# Designing a minibinder against the E9imm peptide

The site on the E9imm peptide from Streptomyces poses a mixed chemical problem. One helical stretch is crowded with carboxylates, and next to it lie leucine, tyrosine, histidine and methionine side chains, with more charges at their edges. A binder has to cover the nonpolar surface without paying too much for stripping water from the charged groups nearby.

Target sequence: MGARDHTRDQLVELVRTIMAQHGTEEEVDRLVEILEASVPHPRVLNLIYHPDMEGFADGLTAEEVVDTALSYTPFAL

Starting binder, 87 residues: SESIAEIMLKKVFEALKEFVKKYGSEDDLKLLERKYEEAKEKIKEYPEIGGPKNEEEMSKTKRKLMYNFLDAFAIQFLKELKRRSLQ

Folding the sequences together gives this model.
């Protein structure tokens, strides 16, 4: 893994902002693009909007989303 | 009428169904059908996942979420198939 542009705390704030659904669609789109580029998880939006599709029984906090997204391994299938 | 997401979900389901018909059991087909009905229900609960009828009206984030949803549907089914084959 190369260095990322964002720290864990910055990613948590980014996810928290997305979850709060503040701003226009274009503003949210921009934040989502940053998030997707910053984590290895290929379905990070599911962790926010459909955690059950990713195997979680309950909704995730912003911290849980970021930690899950950063720890993703592509061999878990 | 069906949303774009519902149309695409059906396409993924039909492809998996053809695979199961060739290589799986009747129980595997029943599992796939249950997973498909569950996914259809989730789309109805969240109309924003369904989006407009064509991609030109769908925001980038809604389109990305649609593809995330479809991919997870296929992966959850395939994971369950693998789990059942190991029993």
């Amino acid at each position: 893994m190369g260095a990322r542009d964002h720290t864990r705390d910055q990613l948590v704030e980014l996810v928290r902002t997305i979850m709060a659904q503040h701003g226009t669609e274009e503003e949210v789109d921009r934040l989502v693009e940053i998030l997707e580029a910053s984590v290895p998880h290929p379905r990070v939006l599911n962790l926010i909007y459909h955690p059950d599709m990713e195997g979680f029984a309950d909704g995730l906090t912003a911290e849980e989303v970021v930690d899950t997204a950063l720890s993703y391994t592509p061999f878990a299938l | 009428s069906e949303s774009i997401a519902e149309i695409m979900l059906k396409k993924v389901f039909e492809a998996l169904k053809e695979f199961v018909k060739k290589y799986g059991s009747e129980d595997d087909l029943k599992l796939l059908e249950r997973k498909y009905e569950e996914a259809k229900e989730k789309i109805k609960e969240y109309p924003e996942i369904g989006g407009p009828k064509n991609e030109e009206e769908m925001s980038k984030t809604k389109r990305k979420l649609m593809y995330n949803f479809l991919d997870a549907f296929a992966i959850q089914f395939l994971k369950e198939l693998k789990r059942r084959s190991l029993q």

All structures and binding effects here are computed, and however plausible they look, none has been measured. Each step makes one or more substitutions in the incumbent, the best binder design up to that point.

## Step 1: P52Y

Carrying P52Y, the binder is predicted to bind better than the starting design. Neither proline nor tyrosine at this loop position keeps a contact with the target. Elsewhere, binder Tyr46 gains a hydrogen bond to target Asp52 and contact with target Met53, binder Glu48 settles against target Tyr49, and binder Phe69 leaves target His50. Removing proline's backbone constraint may let the loop sit differently. P52Y is carried forward.

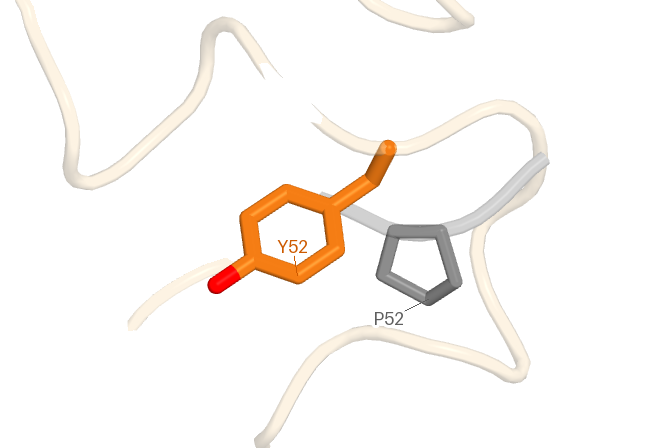
P52Y, with the old side chain gray and the new one orange; target residues, blue in the close-ups, are too distant to appear here. These views use one predicted model apiece and draw its polar contacts as dashes; the discussion ignores those that don't recur across predictions.

## Step 2: I75S

In the I75S variant, the binder's modelled hold on the target is about unchanged. Isoleucine and serine both only graze target Arg43 from helix 3, so there is probably little interface to lose by shrinking this side chain. The incumbent stays.

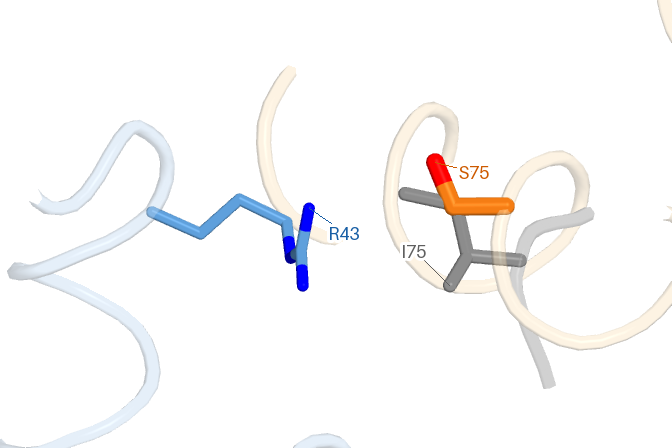
I75S beside target Arg43.

## Step 3: K42F+F69Y+K82R

With K42F+F69Y+K82R, interaction with the target is expected to be strongly disfavoured. In the incumbent, Lys42 of helix 2 forms a salt bridge with target Asp52 and touches target Met53, while Phe69 and Lys82 of helix 3 meet target Met53 and Leu77, respectively. The variant cannot be placed reliably on the target. Removing the charge that pairs with Asp52 is a plausible cause, but no substitution is isolated, and none is kept.

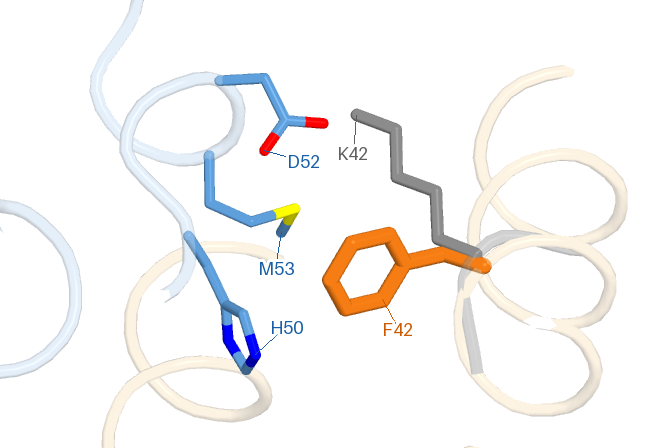
K42F, with the variant laid onto the earlier design's pose, near target His50, Asp52 and Met53.

## Step 4: Y46S+K60R+D71Q

Y46S+K60R+D71Q versus the incumbent: weaker predicted binding. The binder's loop residue Tyr46 lies against target His50 and Met53 and hydrogen-bonds to target Asp52, whereas serine hardly reaches His50. In binder helix 3, Arg60 keeps lysine's salt bridge to target Glu33 and adds one to target Glu36, and Gln71 touches target Arg43 as aspartate does. The missing aromatic ring may outweigh the extra ion pair, although the effects cannot be separated. The incumbent stays.

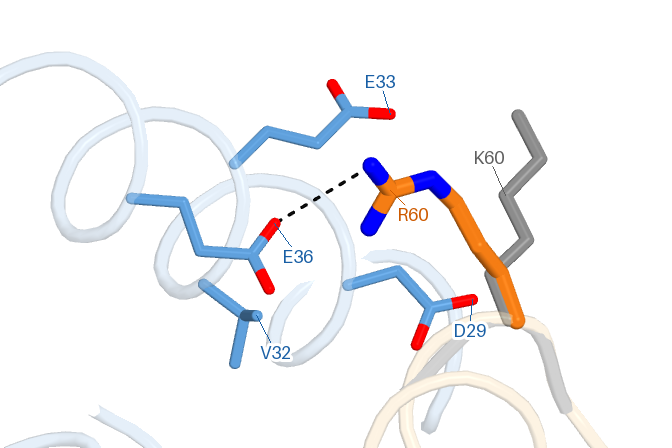
K60R among target Asp29, Val32, Glu33 and Glu36.

## Step 5: F69W

Carrying F69W, the binder is predicted to bind about as well as the incumbent. The larger ring keeps target Met53 and also reaches target His50. However, binder Lys42 and Tyr46 both lose Met53, and Tyr46 loses its hydrogen bond to target Asp52. The gain and losses may cancel, and Phe69 is retained.

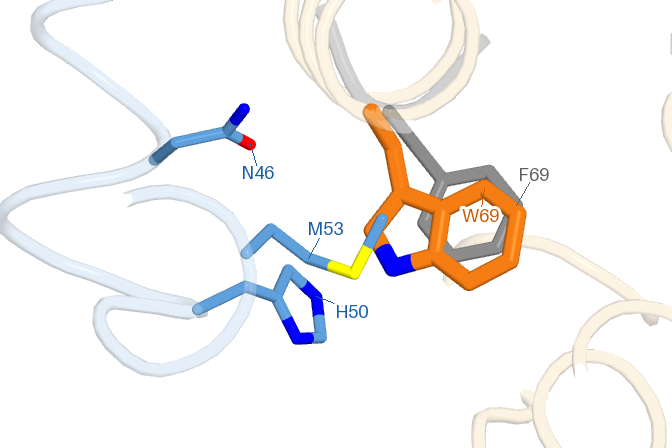
F69W with target Asn46, His50 and Met53.

## Step 6: S59H

In the S59H variant, the binder's computed hold is far weaker. Binder Ser59, in the loop just before helix 3, only brushes target Glu25 and Asp29, and histidine yields no dependable complex. Such light contacts do not explain the loss. Serine often caps the start of a helix, so a structural role is possible. Ser59 stays.

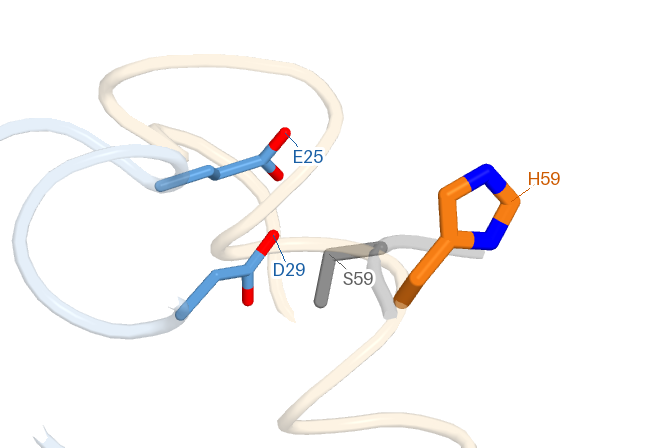
S59H, superimposed on the earlier design's pose, near target Glu25 and Asp29.

## Step 7: K82Y

With K82Y, interaction with the target is expected to be essentially unaffected. Near the end of binder helix 3, tyrosine rests against the target's terminal Leu77, as lysine does. This peripheral contact appears not to need a positive charge. The incumbent stays.

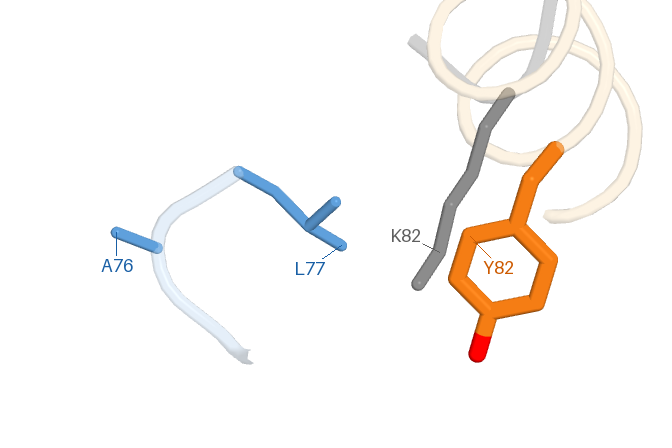
K82Y beside target Ala76 and Leu77.

## Step 8: K82W

K82W versus the incumbent: roughly equivalent predicted binding. Despite its size, tryptophan makes only glancing contact with target Leu77. That the contact can loosen without apparent cost suggests it contributes little. Binder Lys82 is retained.

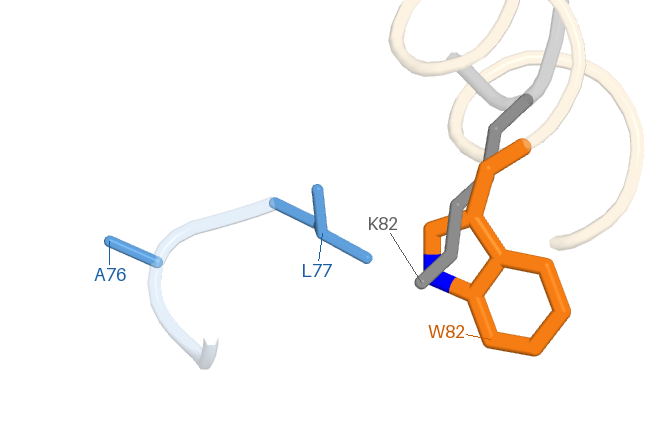
K82W beside target Ala76 and Leu77.

## Step 9: Y46N

Carrying Y46N, the binder is predicted to bind less well than the incumbent. Asparagine still touches target His50 but loses target Met53 and the hydrogen bond to target Asp52. Binder Glu48 and Thr61 also part from target Tyr49 and Val32, respectively, while binder Leu78 and Lys82 pick up target Phe75. As with serine in step 4, a short polar side chain seems unable to span the patch that tyrosine covers. Tyr46 stays.

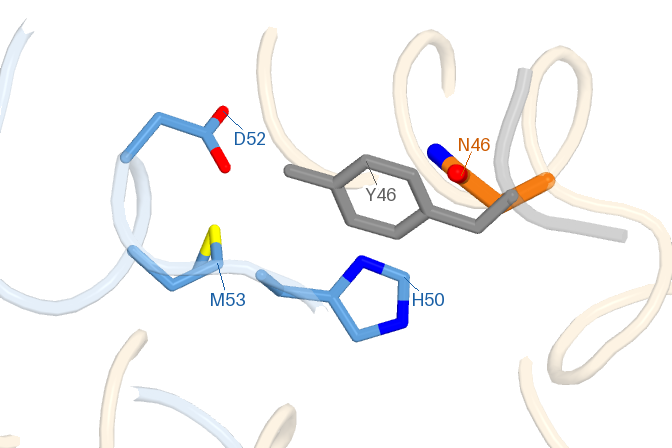
Y46N facing target His50, Asp52 and Met53.

## Step 10: K64Y

In the K64Y variant, the binder's modelled hold is much weaker. Lys64 in binder helix 3 lies along target Leu45 and Glu36 and forms a salt bridge with the latter. Tyrosine touches both and adds target Val32, and new hydrogen bonds appear elsewhere, but the salt bridge is gone. Covering a carboxylate while removing its countercharge probably costs more than these additions return. The substitution is dropped.

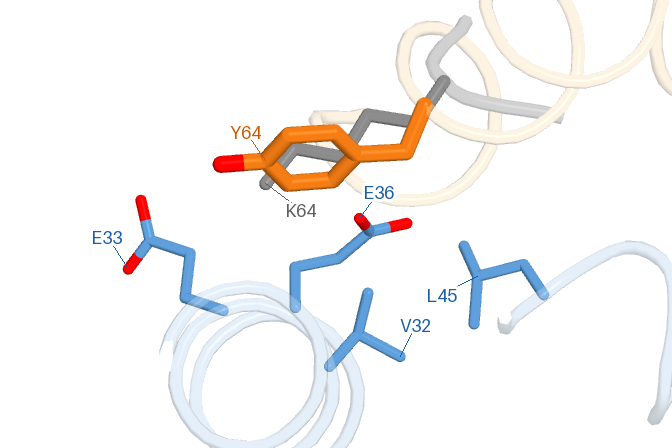
K64Y among target Val32, Glu33, Glu36 and Leu45.

## Step 11: Y46K+N68L+Q76L

With Y46K+N68L+Q76L, interaction is expected to be strongly disfavoured. The incumbent's Tyr46 covers target His50, Asp52 and Met53. In its helix 3, Asn68 touches target Arg43 and bonds through its backbone to target Asn46, and Gln76 hydrogen-bonds to the backbone of target Met53. The variant has no reliable bound arrangement. Losing tyrosine probably contributes, given step 9, but the leucines' share is unknown. The incumbent stays.

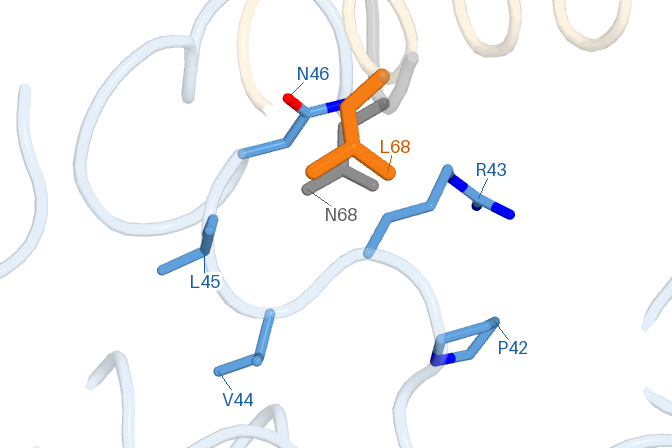
N68L beside the target stretch from Pro42 to Asn46.

## Step 12: K60L

K60L versus the incumbent: stronger predicted binding. At the start of binder helix 3, lysine touches target Asp29 and pairs with target Glu33. Leucine gives up the salt bridge, lies against both residues and hydrogen-bonds to Asp29 through its backbone, while binder Lys64 gains target Val32. An exposed ion pair can be worth little in water, and leucine may seat the helix better. K60L joins P52Y in the incumbent.

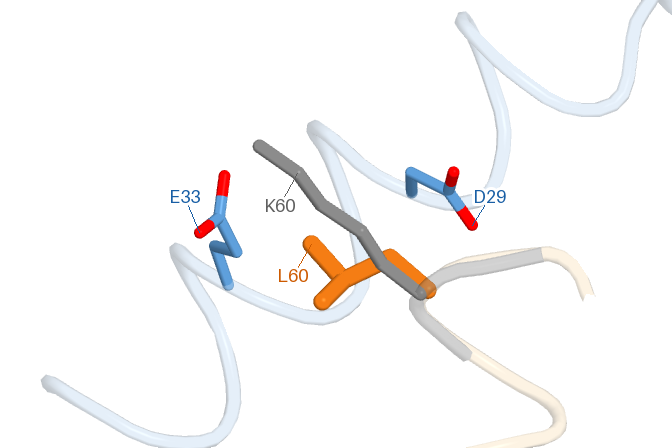
K60L beside target Asp29 and Glu33.

## Step 13: S59Y+N68E+F69Q

Carrying S59Y+N68E+F69Q, the binder is predicted to bind far less well than the incumbent. Binder Ser59 meets target Glu25, binder Asn68 meets target Arg43 and Asn46, and binder Phe69 meets target Met53, but their replacements give no trustworthy complex. Bulk at position 59, another acid near an acidic target and the loss of Phe69's ring could each contribute. None is kept.

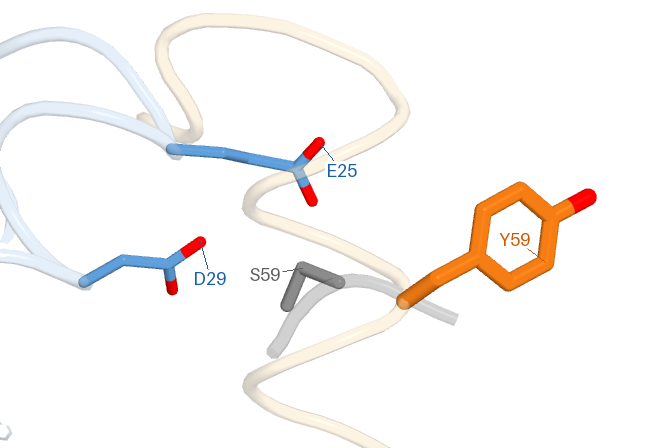
S59Y, overlaid on the earlier design's pose, near target Glu25 and Asp29.

## Step 14: A15E+Y67F+A72N

In the A15E+Y67F+A72N variant, the binder's computed hold is stronger. Binder positions 15 in helix 1 and 67 in helix 3 have no lasting target contact before or after, and Asn72 touches target Met53 as alanine does.

The contact changes lie elsewhere. Binder Asn68 gains a hydrogen bond to target Asn46, binder Thr61 reaches target Leu45, and binder Tyr46 closes on target Asp52. Meanwhile binder Lys42 loses target Met53, and binder Leu60 keeps only its backbone bond. A small reseating of the binder is plausible, though no single substitution can be credited. All three are carried forward.

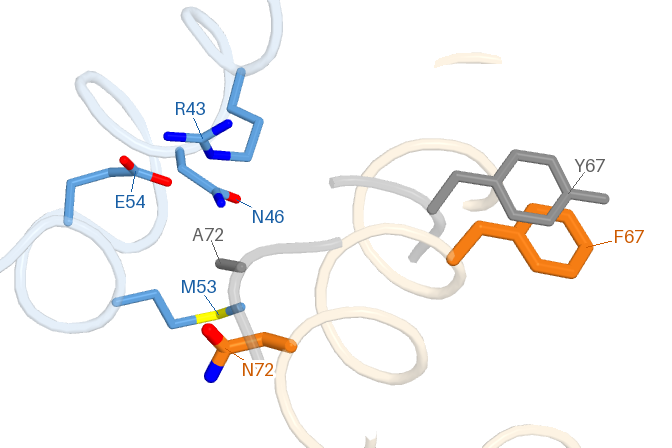
A72N and Y67F with target Arg43, Asn46, Met53 and Glu54.

## Step 15: L65E

With L65E, interaction is expected to be strongly disfavoured. Leu65 in binder helix 3 nestles against target Leu45, Tyr49 and His50, and the glutamate variant cannot be positioned with confidence. The likely penalty is that of burying a charge in the most nonpolar part of the site. Leu65 stays.

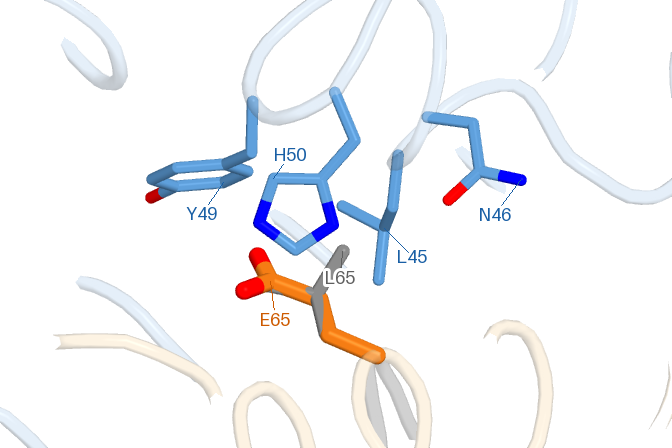
L65E, laid onto the earlier design's pose, among target Leu45, Asn46, Tyr49 and His50.

## Step 16: F69R

F69R versus the incumbent: far weaker predicted binding. Arginine keeps target Met53 and adds a hydrogen bond to target His50 and a salt bridge with target Asp52. Yet binder Tyr46 loses its packing against Asp52 and Met53, and binder Glu48 leaves target Tyr49. Since tryptophan also disturbs Tyr46 and is tolerated, the cost of desolvating a charge may be the difference. Phe69 stays.

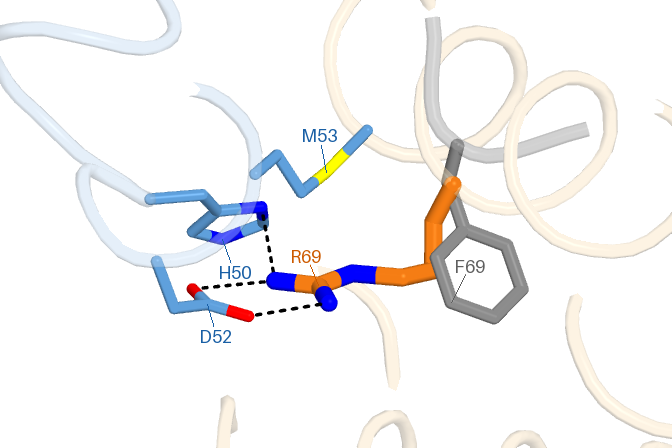
F69R facing target His50, Asp52 and Met53.

## Step 17: L60E

Carrying L60E, the binder is predicted to be severely impaired relative to the incumbent. Binder Leu60 bonds through its backbone to target Asp29, and with glutamate no credible complex emerges. Repulsion from target Asp29 and Glu33 is a reasonable explanation. The substitution is dropped.

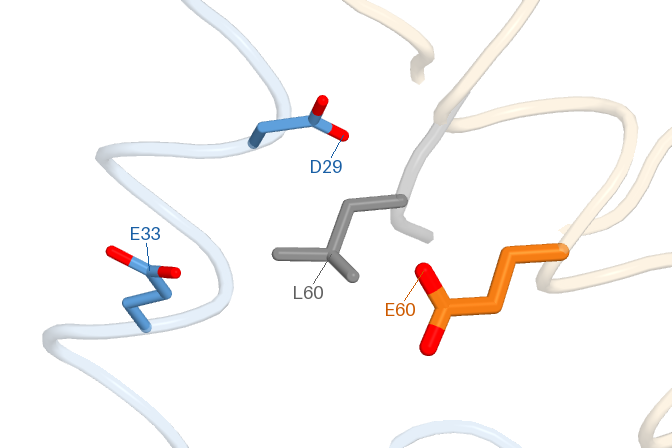
L60E, superimposed on the earlier design's pose, near target Asp29 and Glu33.

## Step 18: L60F

In the L60F variant, the binder's modelled hold is far weaker. Phenylalanine keeps the backbone bond and spreads over target Asp29, Val32 and Glu33. Binder Glu48 and Ile49 gain packing with target His50, as binder Asn68 does with target Arg43. Binder Tyr46, Glu48 and Thr61 lose theirs with target Asp52, Tyr49 and Leu45, respectively. The ring may shift the binder, although the contacts do not clearly account for so large a loss. Leu60 stays.

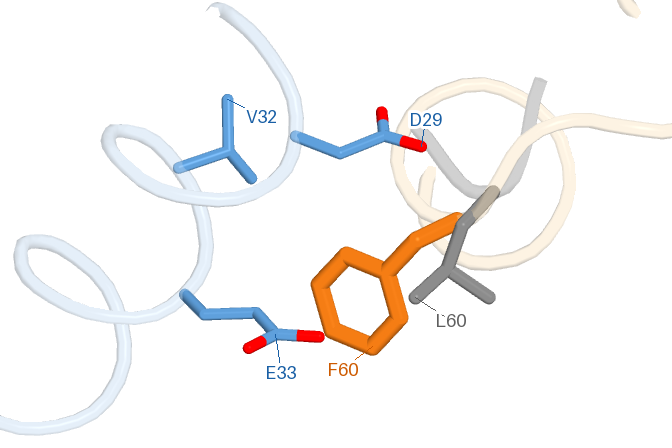
L60F against target Asp29, Val32 and Glu33.

## Final design: A15E+P52Y+K60L+Y67F+A72N

The best design combines the substitutions of steps 1, 12 and 14. It is predicted to bind far better than the start, and its interface is modelled with confidence.

Final sequence: SESIAEIMLKKVFEELKEFVKKYGSEDDLKLLERKYEEAKEKIKEYPEIGGYKNEEEMSLTKRKLMFNFLDNFAIQFLKELKRRSLQ

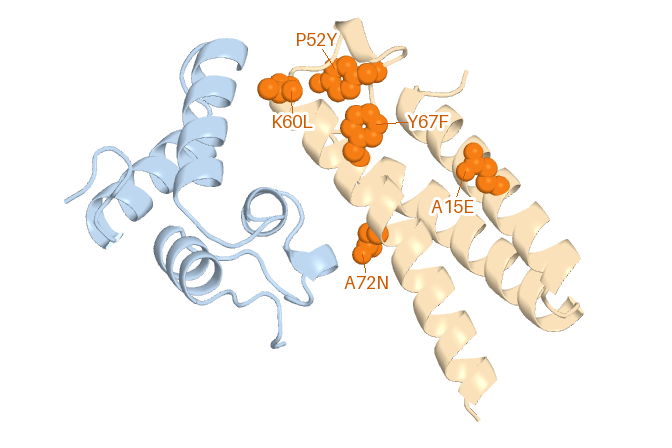
The final complex, with the target pale blue, the binder pale orange and the side chains changed by A15E+P52Y+K60L+Y67F+A72N as orange spheres.

## What this target wants

The predictions favour a nonpolar centre, with binder Leu65 against target Leu45, Tyr49 and His50, and phenylalanine or tryptophan at binder position 69 against target Met53. Beside it, they favour tyrosine at binder position 46, which spans target His50, Asp52 and Met53.

Around this centre, the final model pairs binder Lys42, Lys62 and Lys64 with target Asp52, Glu25 and Glu36, respectively, although only Lys64 is tested alone. Binder Glu48, Thr61 and Asn68 add hydrogen bonds to target His50, Asp29 and Asn46. At the entry to binder helix 3, the predictions favour serine at 59 and leucine at 60. Binder positions 75 and 82 tolerate the substitutions tried, while position 52 shows that a residue with no target contact can still improve predicted binding.

The binder changes to avoid, on these predictions, are glutamate at 60 or 65, arginine at 69, a short polar side chain at 46, and aromatic rings at 59, 60 or 64, even where they add contacts.